Designing a minibinder against an MD-2-related lipid-recognition domain-containing protein from Anura

Target sequence: MKNFVIFLIISQLLFPGEMKEWPTHTICKTEEVEAYYKSCDPMQDAGLSMDPCYRSLGKRLMAKIGVILRQDINLLYMNSRIGYNGVYLFHEEKTLCEKTAPKFSFCGKKKGEFVLYNHSVKIGGPSLPKGEYFINLELINENNYIIACVNFTVYSHPTV

Starting binder sequence: MTADNPSHKEFLKEAKRKGLSMYELYEEIKSKSKIILSVETDDYIINILEDKDGKIYLAIIDEKGEVYLFLLQ

Modelled complex:
Amino acid sequence: MKNFVIFLIISQLLFPGEMKEWPTHTICKTEEVEAYYKSCDPMQDAGLSMDPCYRSLGKRLMAKIGVILRQDINLLYMNSRIGYNGVYLFHEEKTLCEKTAPKFSFCGKKKGEFVLYNHSVKIGGPSLPKGEYFINLELINENNYIIACVNFTVYSHPTV
Amino acid sequence: MTADNPSHKEFLKEAKRKGLSMYELYEEIKSKSKIILSVETDDYIINILEDKDGKIYLAIIDEKGEVYLFLLQ
């Protein structure tokens, strides 16, 4: 059945059994902390880095986040969900870009632009408690379009 | 913020039983604990606390002083 095999090959190209799945990226890997991210946006992967890695007592961490805008972001909403050891903790909805007082320079950027956001975070204390942390961040514009979606997984194995 | 985790609900019940606000319950737990991690964002203070028995708490304090408490272990 030569035509049947060709049909199966073509159907895989037209009706893929595997949806686009982005690779899991390593943010940071030390003896005590492993942090990974994976895009949940079906249309693009995400660029993210952190320097220095997680463990930098008394210093600020620089996170860099980059995406290409597939639509304008006149209004932008962030949905976040946070879990620990497979148990859901809480969910937050937050407005990042508003009409009257945009908080960020990327607010109002247009389709096709590249947004690079640098963020500095200060983390105090010796280490995260042992366990697996899950964080989902989803950014949605005024048209209910996914601008960015990222799943973070952090494993903490403190020595003390 | 929506916190429907069972441990948060149990802390809400405990505060109600004791006639305490969630902030007052948090202060009670904090007085018996050490802060092992603290993160301050624009909207929240997030503290992880460990008490003498090894219990680990997550406390999220918003700008209005509302407290969300969770037991991590």

Nothing here was tested at the bench: all structures and effects on binding are a model's predictions.

Q: Binder L37, in the first strand, rests against target I123. What does L37F do?

A: Predicted binding is stronger, making this the running best. F37 reaches target Y54, S127 and L128 as well as I123, and binder I36 gains a backbone hydrogen bond to target S127. The ring probably fills this largely nonpolar patch more fully.

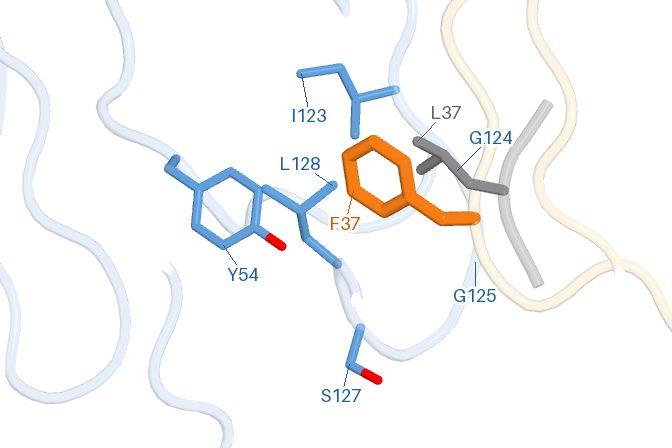
L37F near target Y54, I123, S127 and L128, with the old side chain gray, the new one orange and target residues blue. The close-ups each come from a single predicted structure, whose polar contacts are dashed; a bond that most other predictions lack is treated as absent in the text.

Q: In the binder's third strand, I60 touches target F90, while D62 has no lasting partner. What about I60M/D62N?

A: The pair is superior by the score and is kept. M60 still meets F90, and N62 remains unpartnered. The contacts offer little explanation, and neither change can be credited alone.

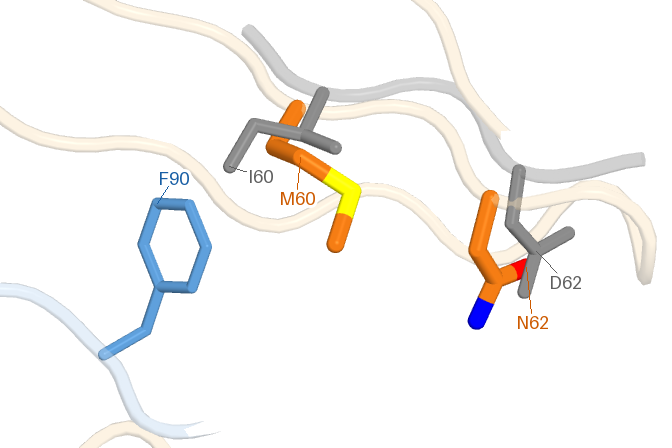
I60M/D62N with target F90.

Q: First-strand V39 only grazes target V121, K122 and I123. How does V39L fare?

A: Predicted binding is about the same, so valine stays. L39 settles against V121, but the longer side chain apparently adds little.

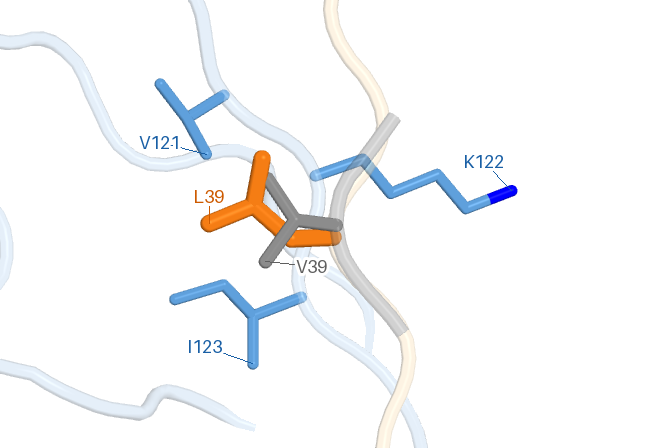
V39L with target V121, K122 and I123.

Q: Binder F37 lies against target Y54, I123, S127 and L128. What happens with F37R?

A: Predicted binding is far weaker, and the change is dropped. The model cannot place the binder reliably, perhaps because a charge is poorly accommodated in this greasy patch.

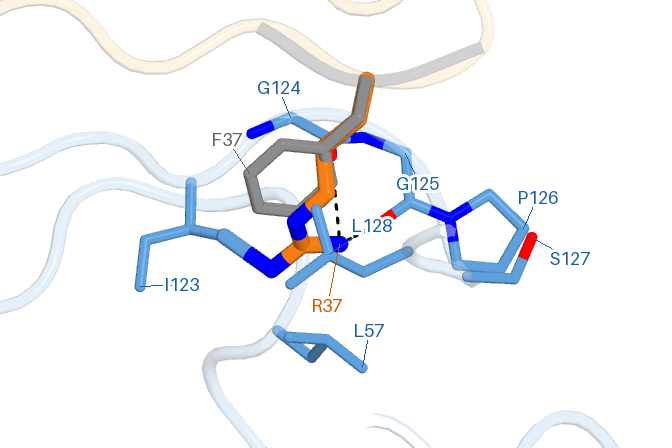
F37R with target L57 and I123 through L128.

Q: And F37L, at that same site?

A: It is far inferior by the score, so F37 remains. Leucine touches only target I123 and L128, and binder S38 loses a hydrogen bond to the backbone of target G124. Being hydrophobic is seemingly not enough.

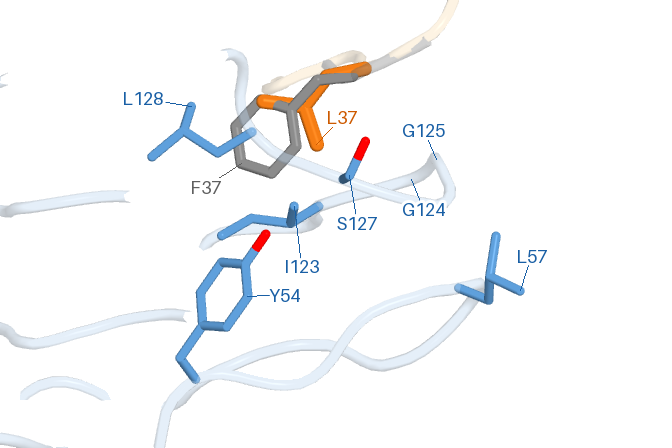
F37L near target Y54, I123, S127 and L128.

Q: What if F37S replaces the ring instead?

A: Weaker binding is predicted, and serine is set aside. It hydrogen-bonds to the backbone of target G124, but binder I36 loses its hold on target S127 and P129. All three replacements suggest the ring is an anchor, though size alone cannot explain why serine costs less than leucine.

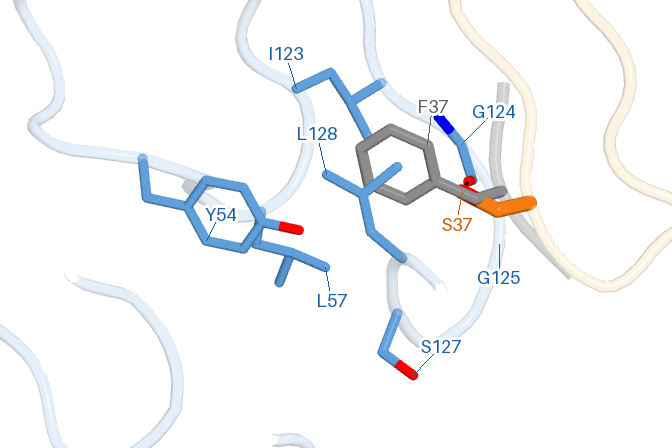
F37S near target Y54, I123, G124 and S127.

Q: Next door, binder S38 hydrogen-bonds to the backbone of target G124. What comes of S38Y?

A: Predicted binding strengthens, giving a new running best. Y38 keeps the backbone-to-backbone bond and lies across target K122, I123 and G124, while binder V39 closes onto I123. Glycine has no side chain, which likely leaves room for a ring to cover the strand.

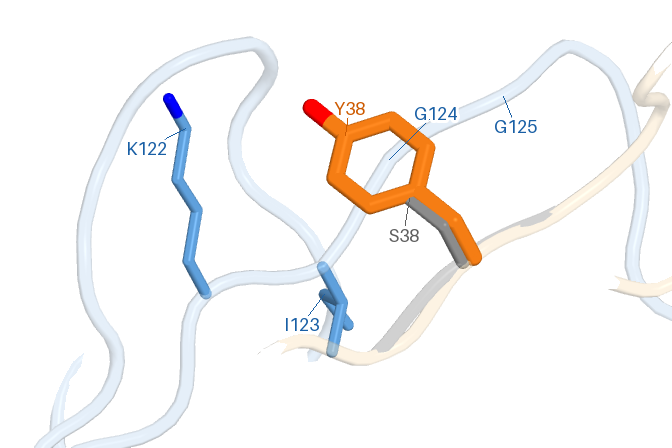
S38Y with target K122 through G125.

Q: Binder I36 meets target S127 and P129, Y44 brushes target E92, M60 touches target F90, and fourth-strand L72 touches target Y84 and L89. How does I36R/Y44H/M60K/L72Y compare?

A: The set is inferior by the score and is discarded. R36 adds a hydrogen bond to S127, K60 forms a salt bridge with E92, H44 has no stable partner, and Y72 trades L89 for target Y133. Putting charges beside nonpolar residues may cost more than the new bonds repay, but no single change is isolated.

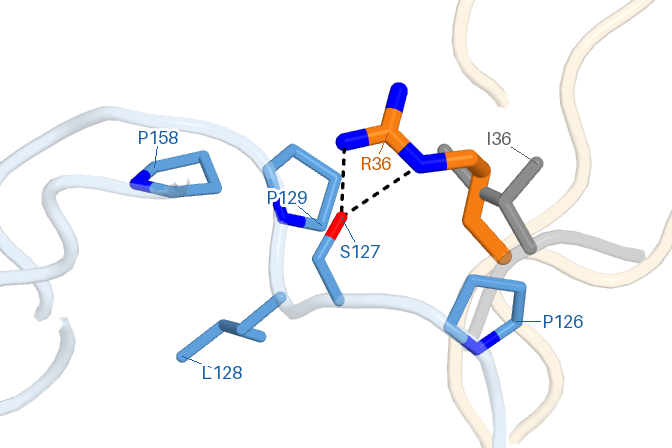
I36R with target P126 through P129 and P158.

Q: Binder I36 pairs with the backbone of target S127 and leans on P129. What does I36L do?

A: The score is essentially level, and isoleucine stays. L36 keeps the backbone bond but loses P129, with no evident penalty.

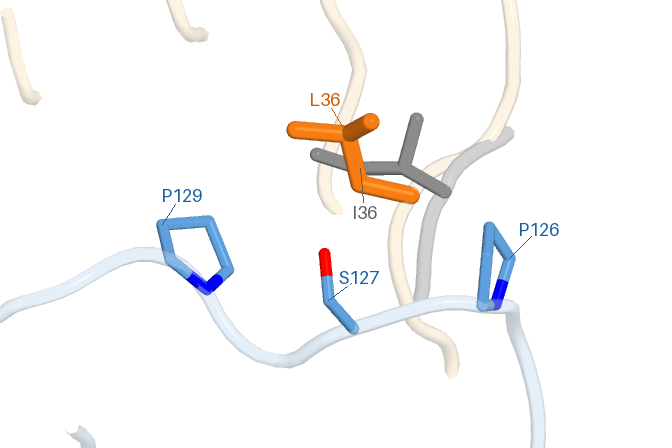
I36L with target P126, S127 and P129.

Q: First-strand E40 makes a backbone hydrogen bond with target K122. What about E40N?

A: Predicted binding holds steady, and E40 is retained. The bond persists, as expected for one that needs no particular side chain.

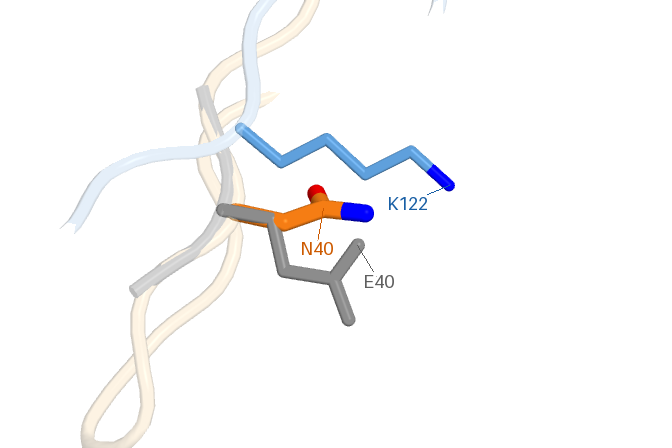
E40N with target K122.

Q: Binder Y38 covers target K122, I123 and G124. What is the effect of Y38F?

A: The two are comparable by the score, so tyrosine stays. F38 makes the same contacts, suggesting that the ring matters more than the hydroxyl.

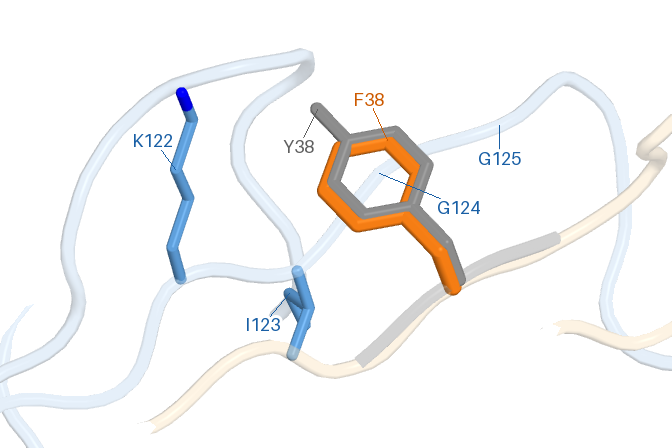
Y38F with target K122 through G125.

Q: Binder D4 skims target Y88 and L89, I35 skims target P126, E40 pairs with target K122, and L72 touches target Y84 and L89. What follows from D4E/I35Q/E40L/L72E?

A: Predicted binding is much weaker, and none is kept. No dependable complex emerges. A charge at binder position 72, beside nonpolar residues, is one possible cause among these changes.

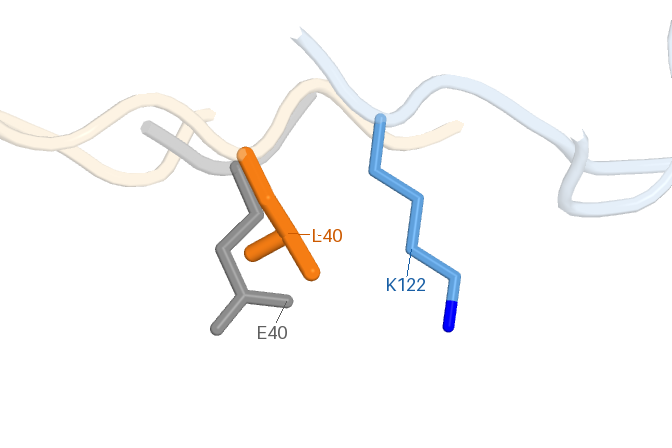
E40L with target K122.

Q: Binder I36 meets target S127 and P129, loop residue D43 forms a salt bridge with target K94, M60 touches target F90, and fourth-strand Y68 lacks a regular partner. How does I36L/D43A/M60I/Y68F fare?

A: This step is superior by the score and becomes the running best. L36 holds both contacts, A43 gives up the salt bridge, and I60 and F68 both press on F90. Binder Y38, D42 and Y44 gain target G125, H119 and S80 respectively, while some contacts at the binder's ends disappear. Closer nonpolar packing around F90 may help. I36L alone was neutral, and the others cannot be separated.

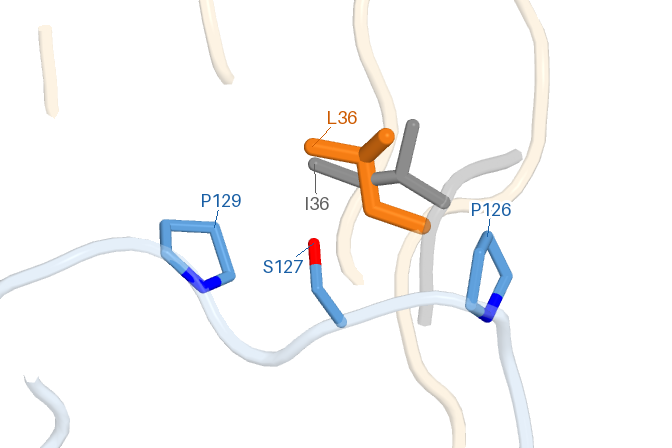
I36L with target P126, S127 and P129.

Q: S31, in the binder's second helix, has no consistent target contact. What does S31G do?

A: Predicted binding hardly moves, and serine stays. G31 is likewise unengaged. Binder M1 and T2 let go of target E92 and H91, apparently at little cost.

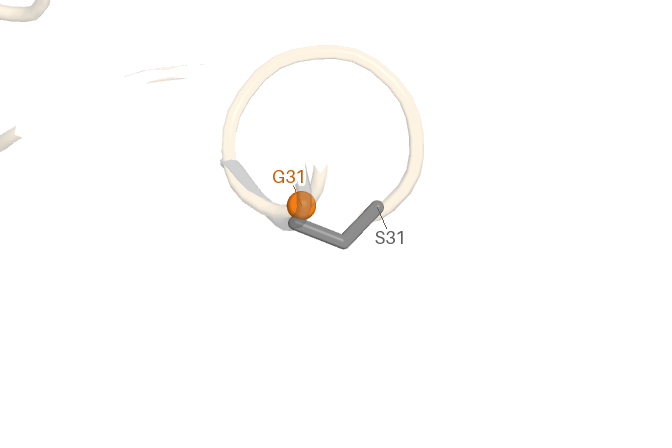
S31G, with no target residue near enough to draw.

Q: Binder L36 bonds to the backbone of target S127 and touches P129. What about L36F?

A: The prediction is weaker binding, so leucine remains. F36 keeps P129 but loses the backbone bond, and binder Y38 loses target G125. The bulky ring may push the strand away from this target loop.

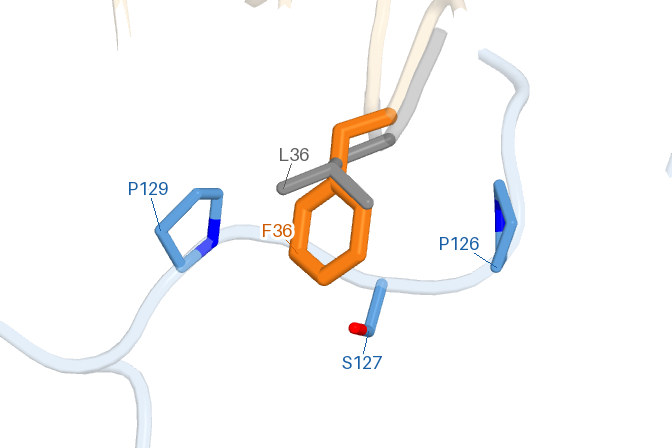
L36F with target P126, S127 and P129.

Q: Binder E40 meets target K122, fourth-strand E66 sits near the like-charged target E92, F68 touches target F90, and L72 touches target Y84. What comes of E40Q/E66K/F68Y/L72K?

A: Inferior by the score, the combination is dropped. Q40 keeps only the backbone bond, K66 finds no partner, Y68 adds a hydrogen bond to E92, and K72 still meets Y84. More polar side chains at 68 and 72 may suit this aromatic surface less well, though the cause is unresolved.

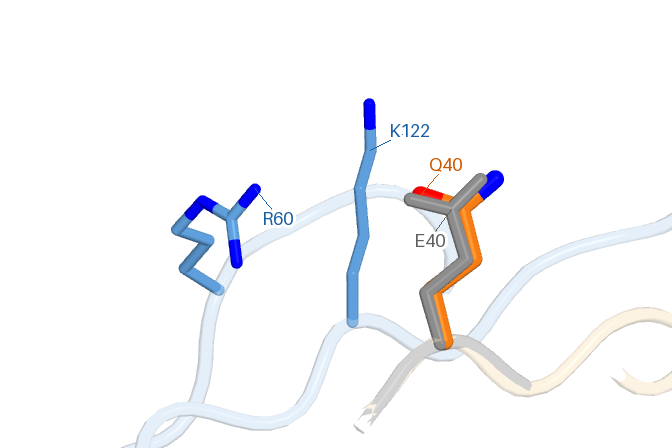
E40Q with target R60 and K122.

Q: With binder E66 close to target E92, what does E66K do alone?

A: Predicted binding is little changed, and the running best stands. The like-charge pairing goes, but no salt bridge replaces it, so that repulsion was probably minor.

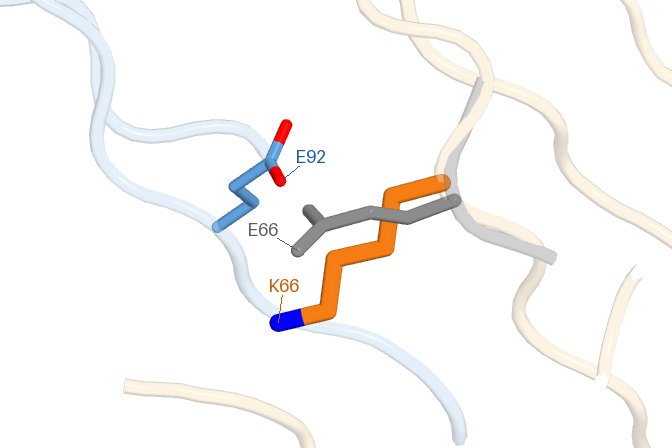
E66K with target E92.

Q: Third-strand L58 lightly contacts target L89, and binder E66 neighbors target E92. How does L58M/E66K compare?

A: It is roughly even by the score and is not adopted. M58 reaches target I82, L89 and Y133, while K66 stays unpartnered. The wider contact brings no evident gain.

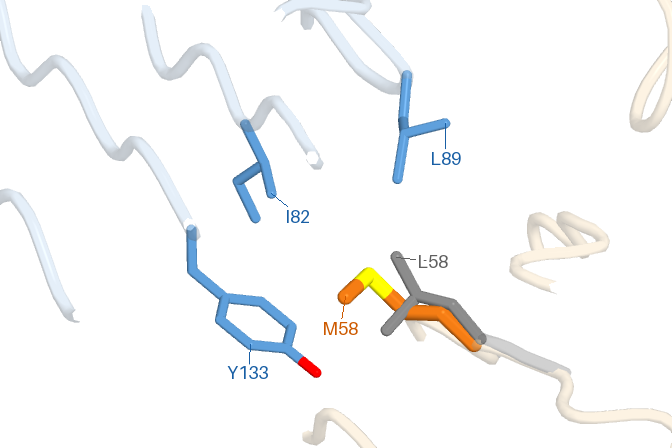
L58M with target I82, L89 and Y133.

The best design overall comes from the I36L/D43A/M60I/Y68F step and differs from the start by I36L/L37F/S38Y/D43A/D62N/Y68F. Its predicted binding is far stronger than the start's, with a confidently modelled interface.

Final binder sequence: MTADNPSHKEFLKEAKRKGLSMYELYEEIKSKSKILFYVETDAYIINILEDKDGKIYLAIINEKGEVFLFLLQ

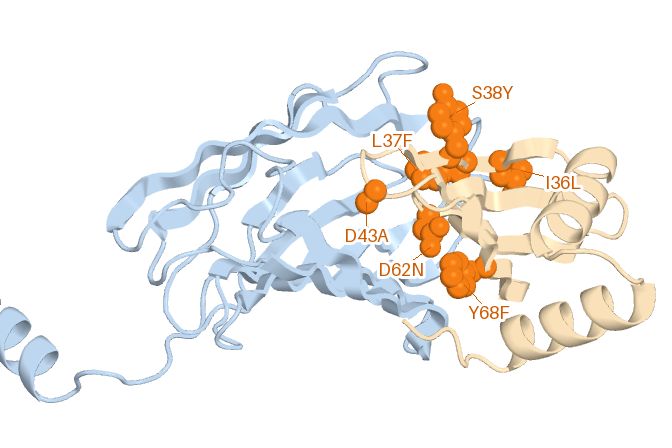
The whole final complex, with the target pale blue, the binder pale orange and side chains that differ from the start as orange spheres.

For this target, the predictions favor a binder strand whose backbone at positions 36, 38 and 40 pairs with target S127, G124 and K122. They favor phenylalanine at binder 37, against target Y54, I123 and L128, an aromatic ring at 38, and leucine or isoleucine at 36, beside target P129. On the other patch, the best design sets nonpolar binder I60, F68, F70 and L72 against target F90, L89 and Y84, although their individual roles are untested.

The predictions argue against arginine, leucine or serine at binder 37 and phenylalanine at 36. More tentatively, they disfavor charged or polar replacements at 60 and 72, which appear only in combinations. Extra contact at 39 or 58 and charge reversal at 66 bring no predicted benefit.